The site poses a mixed chemical problem. The target, a CRP-like cAMP-binding protein from Granulicella aggregans, offers a helical stretch rich in nonpolar side chains and a second surface where aromatic rings sit among charged groups. A binder has to cover the greasy patches while finding partners for the polar groups it buries.

Target sequence: MAADVEDMIVRLPQFTENMYLILHRHMHELEERYHESASDSVSRRLACTLIRLTEQIGIPNGEGAEIHISRYELAQMSGMTLFTVSRLISKWAKLGLIVPRREALVMLDSKRLDDLTSSGDPSVDDAAAAF

The starting design is a helical minibinder of 74 residues: MTLAEYLAQLSPEEQHRVIMSARENRLFDAEQAGLEFDAAYEAATAGTEGMIAEVLRQLPELAERLERERRRGH

Structure prediction before any mutation:
């Protein structure tokens, strides 16, 4: 470790307080995830956001269109928790719809994502991808 | 300038952004290592000491991103 973590706690009380507040918010996100993740409108809302971003700022590459946006920014933009955004992205990656990147993602199949969240039952697909 | 001195100079909003980026990158790394989502998410939000260690590990990269954003007038 370049610096002693205990020394950082003593020397940077404001940073430690910010860290504590962020971790405390994490507990609240866990309490909310049952309500959000059971809602079909959450999957559709994130999918619509990603499809719009693909059209507006997507950068073509050999796999699809890369979107440079963090999960935190997506959560703020779409009005859902970081947990829900991250979980949906993980599920859609397993389905081959997107490729996660560090603070980015690659849209592989906008049409299939649109179809999945607008016409199908995403809870069936969520259950199949849950393990 | 030390990593601790750099962190001390950041505004509370900048510190929040650095912490959130580190958490998100840790989640990404855990999933790439093969952890299932729930385990990866729990690992990404370790206790305060674990997150401080992770921020310090990532800080050179995160600081470069933050400085680029400052130069763009964000």
């Amino acid at each position: 470790m370049a610096a002693d973590v205990e020394d950082m706690i003593v020397r940077l009380p404001q940073f430690t307080e910010n860290m504590y507040l962020i971790l405390h918010r994490h507990m609240h996100e866990l309490e909310e995830r049952y309500h959000e993740s059971a809602s079909d409108s959450v999957s559709r809302r994130l999918a619509c956001t990603l499809i719009r971003l693909t059209e507006q700022i997507g950068i073509p590459n050999g796999e699809g269109a890369e979107i440079h946006i963090s999960r935190y920014e997506l959560a703020q933009m779409s009005g859902m928790t970081l947990f829900t955004v991250s979980r949906l992205i993980s599920k859609w990656a397993k389905l081959g719809l997107i490729v996660p990147r560090r603070e980015a993602l690659v849209m592989l199949d906008s049409k299939r994502l649109d179809d999945l969240t607008s016409s199908g039952d995403p809870s069936v697909d969520d259950a199949a991808a849950a393990f | 300038m030390t990593l601790a001195e750099y962190l001390a100079q950041l505004s509370p909003e900048e510190q929040h952004r650095v912490i959130m980026s580190a958490r998100e990158n840790r989640l990404f790394d855990a999933e790439q290592a093969g952890l299932e989502f729930d385990a990866a998410y729990e690992a990404a939000t370790a206790g305060t000491e674990g997150m401080i260690a992770e921020v310090l590990r990532q800080l050179p990269e995160l600081a470069e991103r933050l400085e680029r954003e400052r130069r763009r007038g964000h």

Every gain, loss and tie below, like every structure, is computed rather than measured. Mutations always refer to the binder, and each variant is made from the incumbent, the best design so far.

## Variant 1

What do L3F, E24K and D29E do to the starting design?

Result: Predicted binding is reduced, and the start remains the incumbent. In the binder's second helix, Glu24 forms a salt bridge with target Arg71, and Asp29 forms one with target Arg102. Binder Leu3 has no steady contact. The variant cannot be placed reliably. A lysine facing Arg71 could be repelled, though its effect is not isolated.

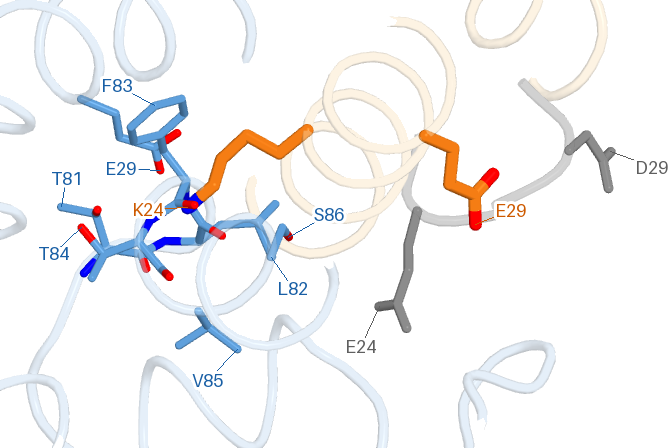
E24K and D29E laid onto the earlier pose with target Glu29, Leu82, Phe83 and Ser86; old side chains are gray, new ones orange and target residues blue. Only one of the repeated predictions is pictured each time, with dashes for its possible hydrogen bonds; the description keeps to bonds found in a majority of the models.

## Variant 2

How does S21L, in the second helix, fare?

Result: It scores far above the start and becomes the incumbent. The serine's hydrogen bond to target Glu103 gives way to light leucine contacts with target Ser70, Tyr72 and Glu103. Binder Asn25 now bonds to Glu103, while binder Arg17 and Met20 gain packing against target Tyr72 and Leu82, respectively. The benefit may come from better seating of these neighbours.

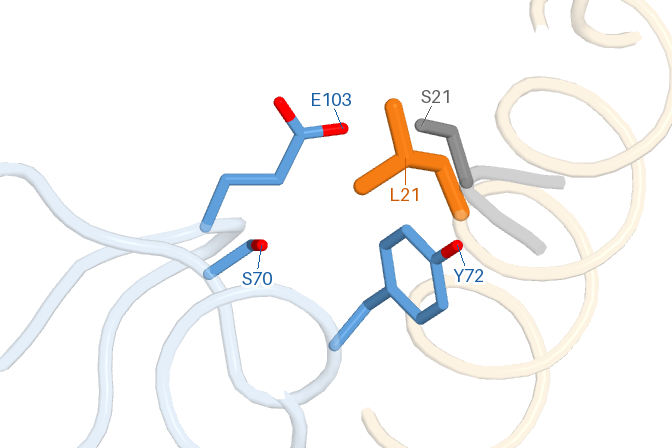
S21L with target Ser70, Tyr72 and Glu103.

## Variant 3

What follows from M20I?

Result: Predicted affinity decreases sharply. Binder Met20 lies against target Tyr72 and Leu82, whereas isoleucine reaches only Tyr72. Binder Arg17 also loses its contact with that tyrosine, although binder Leu21 gains one with target Glu103. A long, flexible side chain probably spans this surface better than a shorter, branched one.

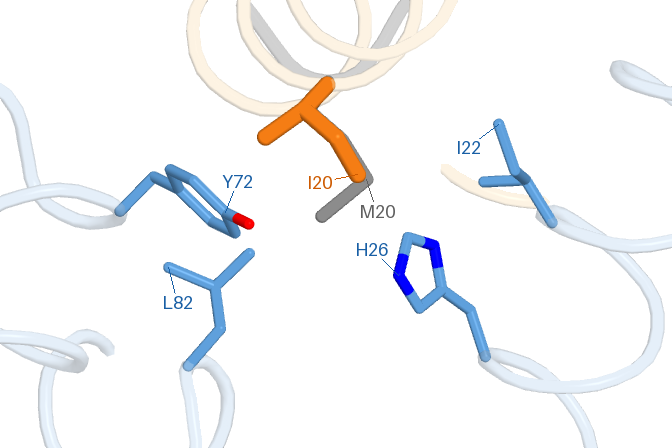
M20I with target Ile22, His26, Tyr72 and Leu82.

## Variant 4

How do I19S, E31G and L56M act together?

Result: The variant ranks far worse, with no dependable pose. In the incumbent, Ile19 covers target Phe15, Met19 and Ile22, Glu31 hydrogen-bonds to target Ser90, and Leu56 meets target Met8. Serine offers little to a nonpolar patch, and glycine removes a bonding group while loosening a helix, so either could contribute.

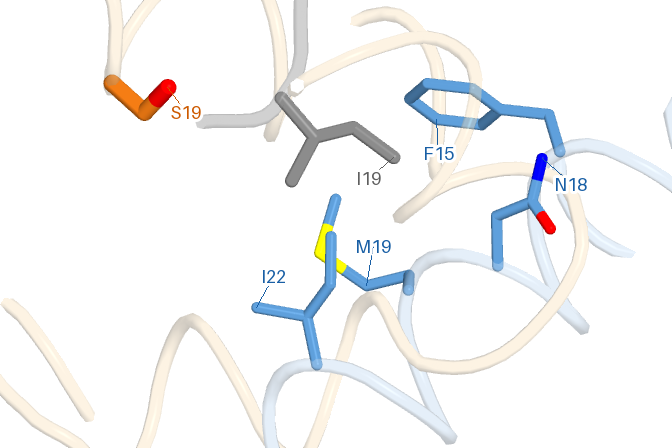
I19S laid onto the earlier pose with target Phe15, Asn18, Met19 and Ile22.

## Variant 5

What happens with A8L, F28L and A53K?

Result: The modelled interaction gets much weaker, and the binder's placement becomes uncertain. Binder Ala8 and Ala53 only graze target Leu12 and Val5, respectively, but Phe28 rests along target Pro100, Arg101 and Arg102. Losing that broad ring is a plausible cause, though the three mutations are not separated.

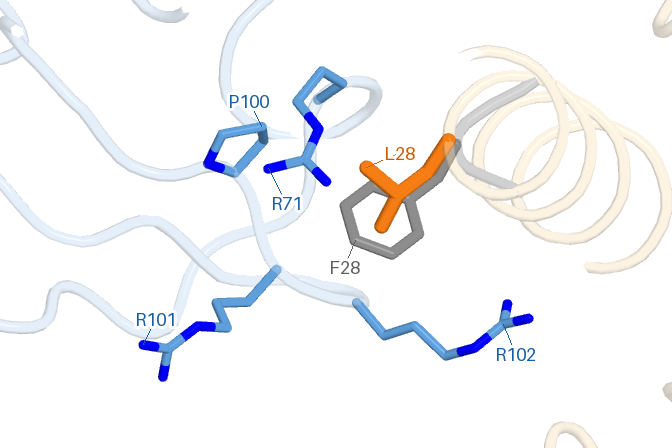
F28L with target Arg71, Pro100, Arg101 and Arg102.

## Variant 6

What if A8L comes with R23M and T45N?

Result: Predicted binding is essentially unchanged, so the incumbent stays. Binder Leu8 packs against target Leu12, which alanine only brushes. Replacing binder Arg23 trades a hydrogen bond to target His26 and a salt bridge to target Glu29 for packing against His26 and Leu82. Binder Asn45 touches His26 more lightly than threonine does. Gains and losses may cancel.

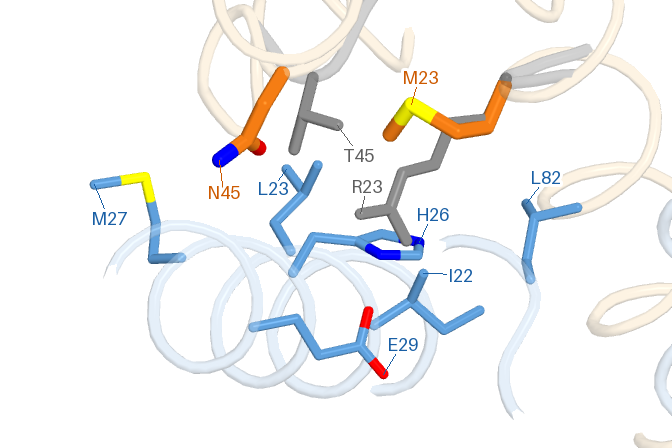
R23M and T45N with target Leu23, His26, Met27, Glu29 and Leu82.

## Variant 7

Where does L27Y rank?

Result: It scores far below the incumbent. Binder Leu27, in the second helix, skims target Ser86, and tyrosine skims both Ser86 and Ser90. Binder Tyr41 even gains contacts with target Ser86 and the Phe83 backbone. These contacts do not explain the drop.

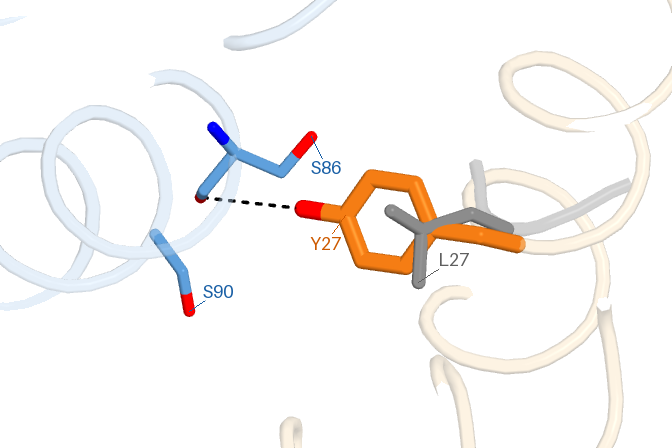
L27Y with target Ser86 and Ser90.

## Variant 8

What does E24V do on its own?

Result: Predicted affinity decreases greatly, and no reliable pose emerges. Binder Glu24 sits against target Ser70 and Arg71 and hydrogen-bonds to the backbone of Arg71 and Tyr72. Valine's side chain cannot make those bonds, which suggests that the carboxylate anchors the second helix.

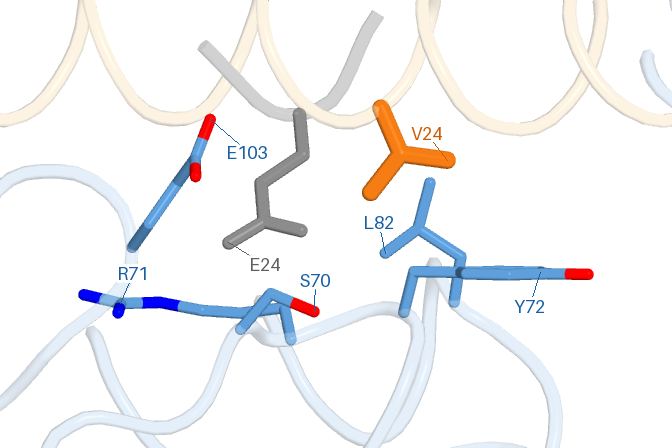
E24V laid onto the earlier pose with target Ser70, Arg71 and Tyr72.

## Variant 9

How do H16K, N25Q and D29M affect the design?

Result: Predicted binding is strongly reduced, leaving the pose unresolved. In the incumbent, His16 contacts target Ile22 and Tyr72, Asn25 hydrogen-bonds to target Glu103, and Asp29 pairs with target Arg102. Removing an acid and adding a base may suit this arginine-rich site poorly, but no single mutation can be blamed.

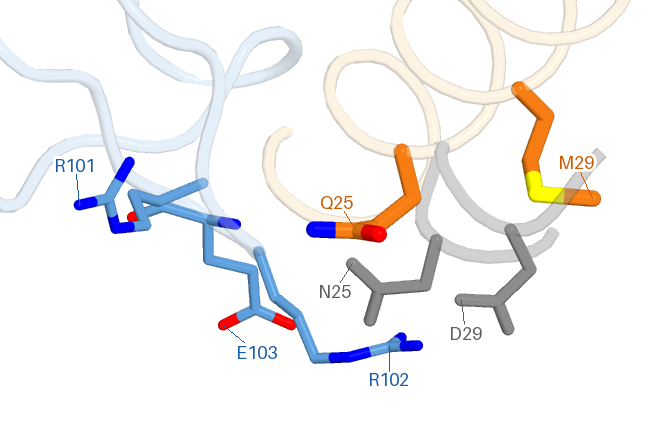
N25Q and D29M laid onto the earlier pose with target Arg101, Arg102 and Glu103.

## Variant 10

What comes of combining A8L, H16E and T45N?

Result: The variant ranks better and becomes the incumbent, carrying these mutations forward with S21L. The pose shifts. Where alanine only brushes target Leu12, binder Leu8 nestles among target Met8, Arg11, Leu12 and Phe15, with a backbone hydrogen bond to Arg11. Binder Glu16 keeps the histidine's contact with target Ile22 but exchanges Tyr72 for a salt bridge to target Arg25. Binder Asn45, like threonine, lies against target His26.

Some packing is lost, including binder Met20 against target Leu82. Since A8L and T45N also occur in the neutral variant 6, the new charge pair may help, but R23M in that variant clouds the comparison.

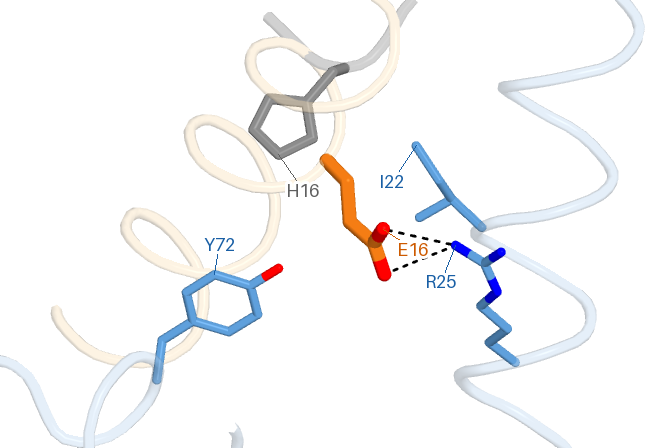
H16E with target Ile22, Arg25 and Tyr72, the old binder laid onto the new pose.

## Variant 11

What is the effect of L8A, E16K and F28Y?

Result: The modelled interaction gets far weaker. In a shifted pose, binder Ala8 loses the leucine's packing, and Lys16 loses the salt bridge to target Arg25, whose charge it shares. Binder Tyr28 keeps the phenylalanine's partners. The contacts point toward the first two mutations without clearing the third.

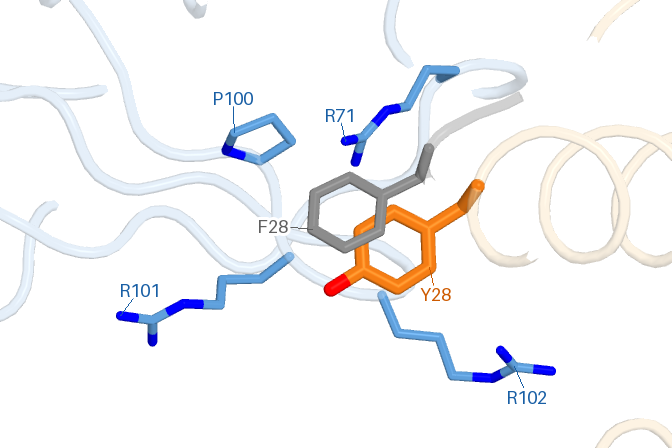
F28Y with target Arg71, Pro100, Arg101 and Arg102.

## Variant 12

How does the design respond to A4Y, in the first helix?

Result: It ranks far worse. The alanine only grazes target Phe15, while tyrosine hydrogen-bonds to target Asp7 and packs against Asp7, Met8 and Arg11. However, the pose shifts and binder Leu8 loses target Met8 and Arg11. The large ring seems to compete with the leucine for the same surface.

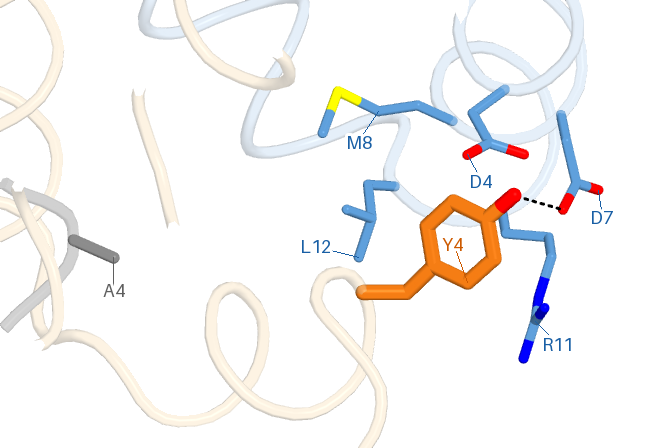
A4Y with target Asp7, Met8 and Arg11, the old binder laid onto the new pose.

## Variant 13

How do A4I, L21E and E24L compare with the incumbent?

Result: Together they score far below it. Binder Ile4 finds no steady partner. Binder Glu21 hydrogen-bonds to target Ser70 but, unlike leucine, puts negative charge near target Glu73 and Glu103. Binder Leu24 packs against target Arg71, Tyr72 and Leu82 without the glutamate's hydrogen bonds or salt bridge. Repulsion and lost anchoring may both contribute, and the pose shifts.

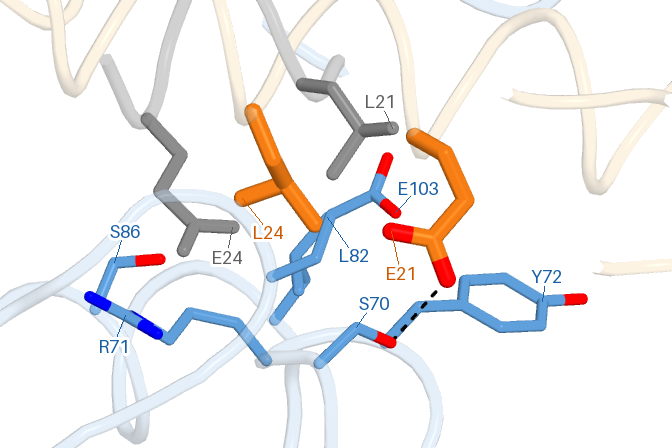
E24L and L21E with target Ser70, Arg71, Tyr72, Leu82 and Glu103.

## Variant 14

What does L56E do in the third helix?

Result: Predicted affinity decreases steeply. Binder Leu56 lies against target Met19 and Tyr20, whereas glutamate meets target Met8 in a shifted pose. Binder Leu8 also loses target Phe15. The cost of burying a charge against nonpolar side chains probably drives the rearrangement.

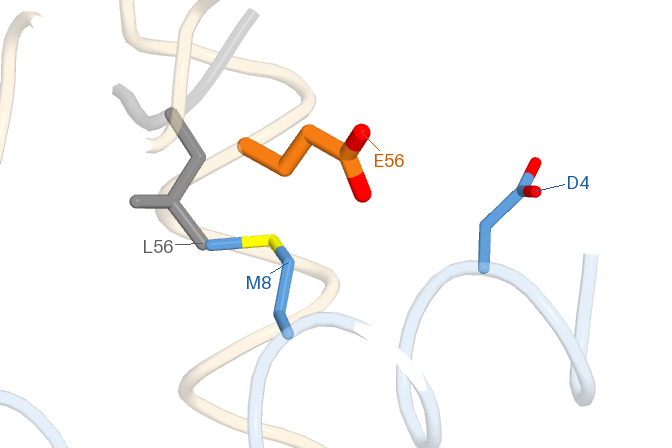
L56E with target Asp4 and Met8, the old binder laid onto the new pose.

## Variant 15

What follows from I52V, L62K and L66I, all in the third helix?

Result: Predicted binding is reduced. Binder Val52 keeps target Leu23 and adds Met19, but Lys62 gives up a faint contact with target Leu12. Binder Ile66 retains target Val5 and Met8 while losing Ile9. Thinner coverage of this nonpolar stretch may outweigh the gains, though the contacts are mixed.

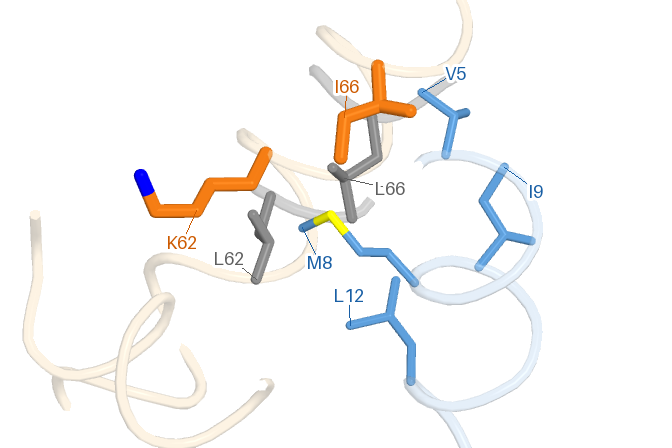
L66I and L62K with target Val5, Met8, Ile9 and Leu12.

## Variant 16

How does a variant with F37L, I52L and A63V fare?

Result: It ranks far worse and has no trustworthy pose. In the incumbent, Phe37 sits among target Phe83, Ser86, Arg87 and Ser90, Ile52 meets target Leu23, and Ala63 brushes target Leu12. The ring has the most packing to lose, but this variant alone cannot assign the cause.

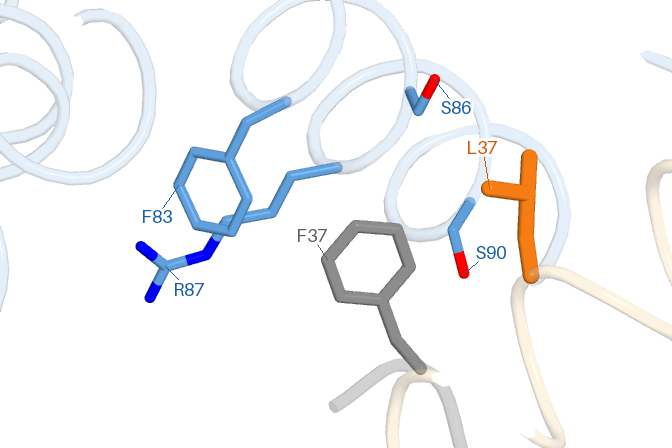
F37L laid onto the earlier pose with target Phe83, Ser86, Arg87 and Ser90.

## Variant 17

What do E16D, F28M and I52V produce?

Result: The modelled interaction gets much weaker, and placement is again uncertain. Aspartate may be too short to preserve binder Glu16's bridge to target Arg25. Methionine lacks the flat face that binder Phe28 lays on target Pro100 through Arg102, and valine trims the side chain facing target Leu23. Their individual shares are unknown.

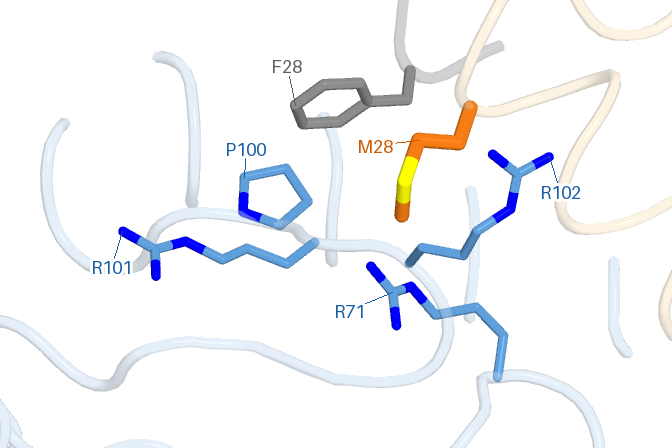
F28M with target Arg71, Pro100, Arg101 and Arg102.

## Variant 18

What happens with E5K, L7M and P12R?

Result: Predicted affinity holds about level, and the incumbent stays. Binder Lys5 makes fuller contact with target Met8 than glutamate does, and Met7 keeps target Phe15 while adding Met19. Binder Arg12 packs against target Asn18 in place of a backbone hydrogen bond. These positions appear to tolerate the combination without a net benefit.

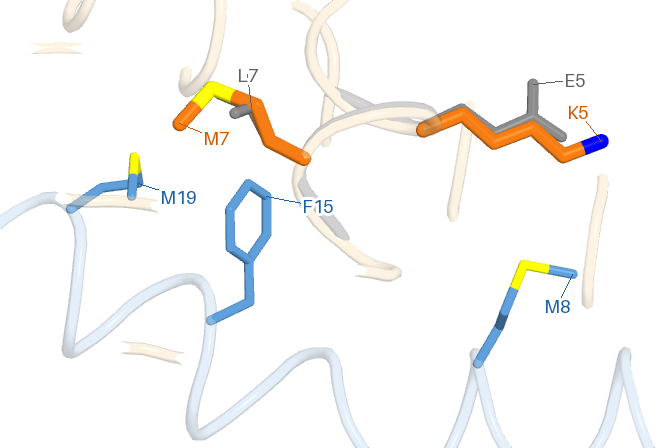
L7M and E5K with target Met8, Phe15 and Met19.

## Variant 19

What does F37L do alone?

Result: Predicted binding is greatly reduced, with no reliable pose. Leucine is still nonpolar but presumably cannot reproduce the ring's fit against target Phe83, Ser86, Arg87 and Ser90. This mutation would be enough to account for the drop in variant 16.

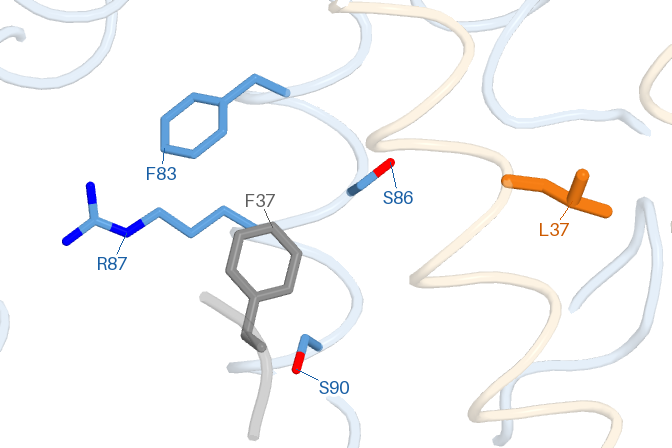
F37L laid onto the earlier pose beside target Phe83, Ser86, Arg87 and Ser90.

## What the target wants

The best design is variant 10, which carries A8L, H16E, S21L and T45N. It ranks far better than the start, and its interface is predicted with confidence.

Final sequence: MTLAEYLLQLSPEEQERVIMLARENRLFDAEQAGLEFDAAYEAANAGTEGMIAEVLRQLPELAERLERERRRGH

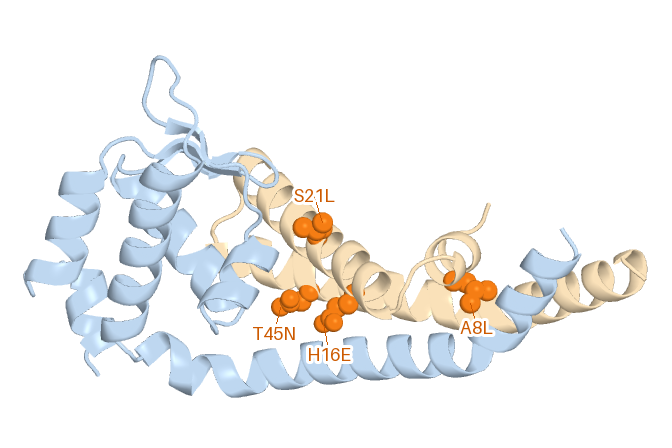
The whole final complex, with the target pale blue, the binder pale orange and side chains that differ from the start as orange spheres.

Single mutations give the firmest guidance. On the binder, the predictions favor glutamate at 24 for the backbone of target Arg71 and Tyr72, phenylalanine at 37 beside target Phe83, and leucine at 56 against target Met19 and Tyr20. They also prefer flexible methionine at 20 near target Tyr72, and leucine over serine at 21.

Combined mutations suggest, less certainly, binder leucine at 8 and isoleucine at 19 for the target's nonpolar helical face, glutamate at 16 opposite target Arg25, and phenylalanine at 28 over target Pro100 through Arg102.

The predictions disfavor tyrosine at binder positions 4 and 27, an acid at 56, and the loss of either the carboxylate at 24 or the ring at 37. Overall, they favor well-fitted nonpolar side chains with acids facing the target's arginines, and they do not reward added contacts that dislodge existing packing.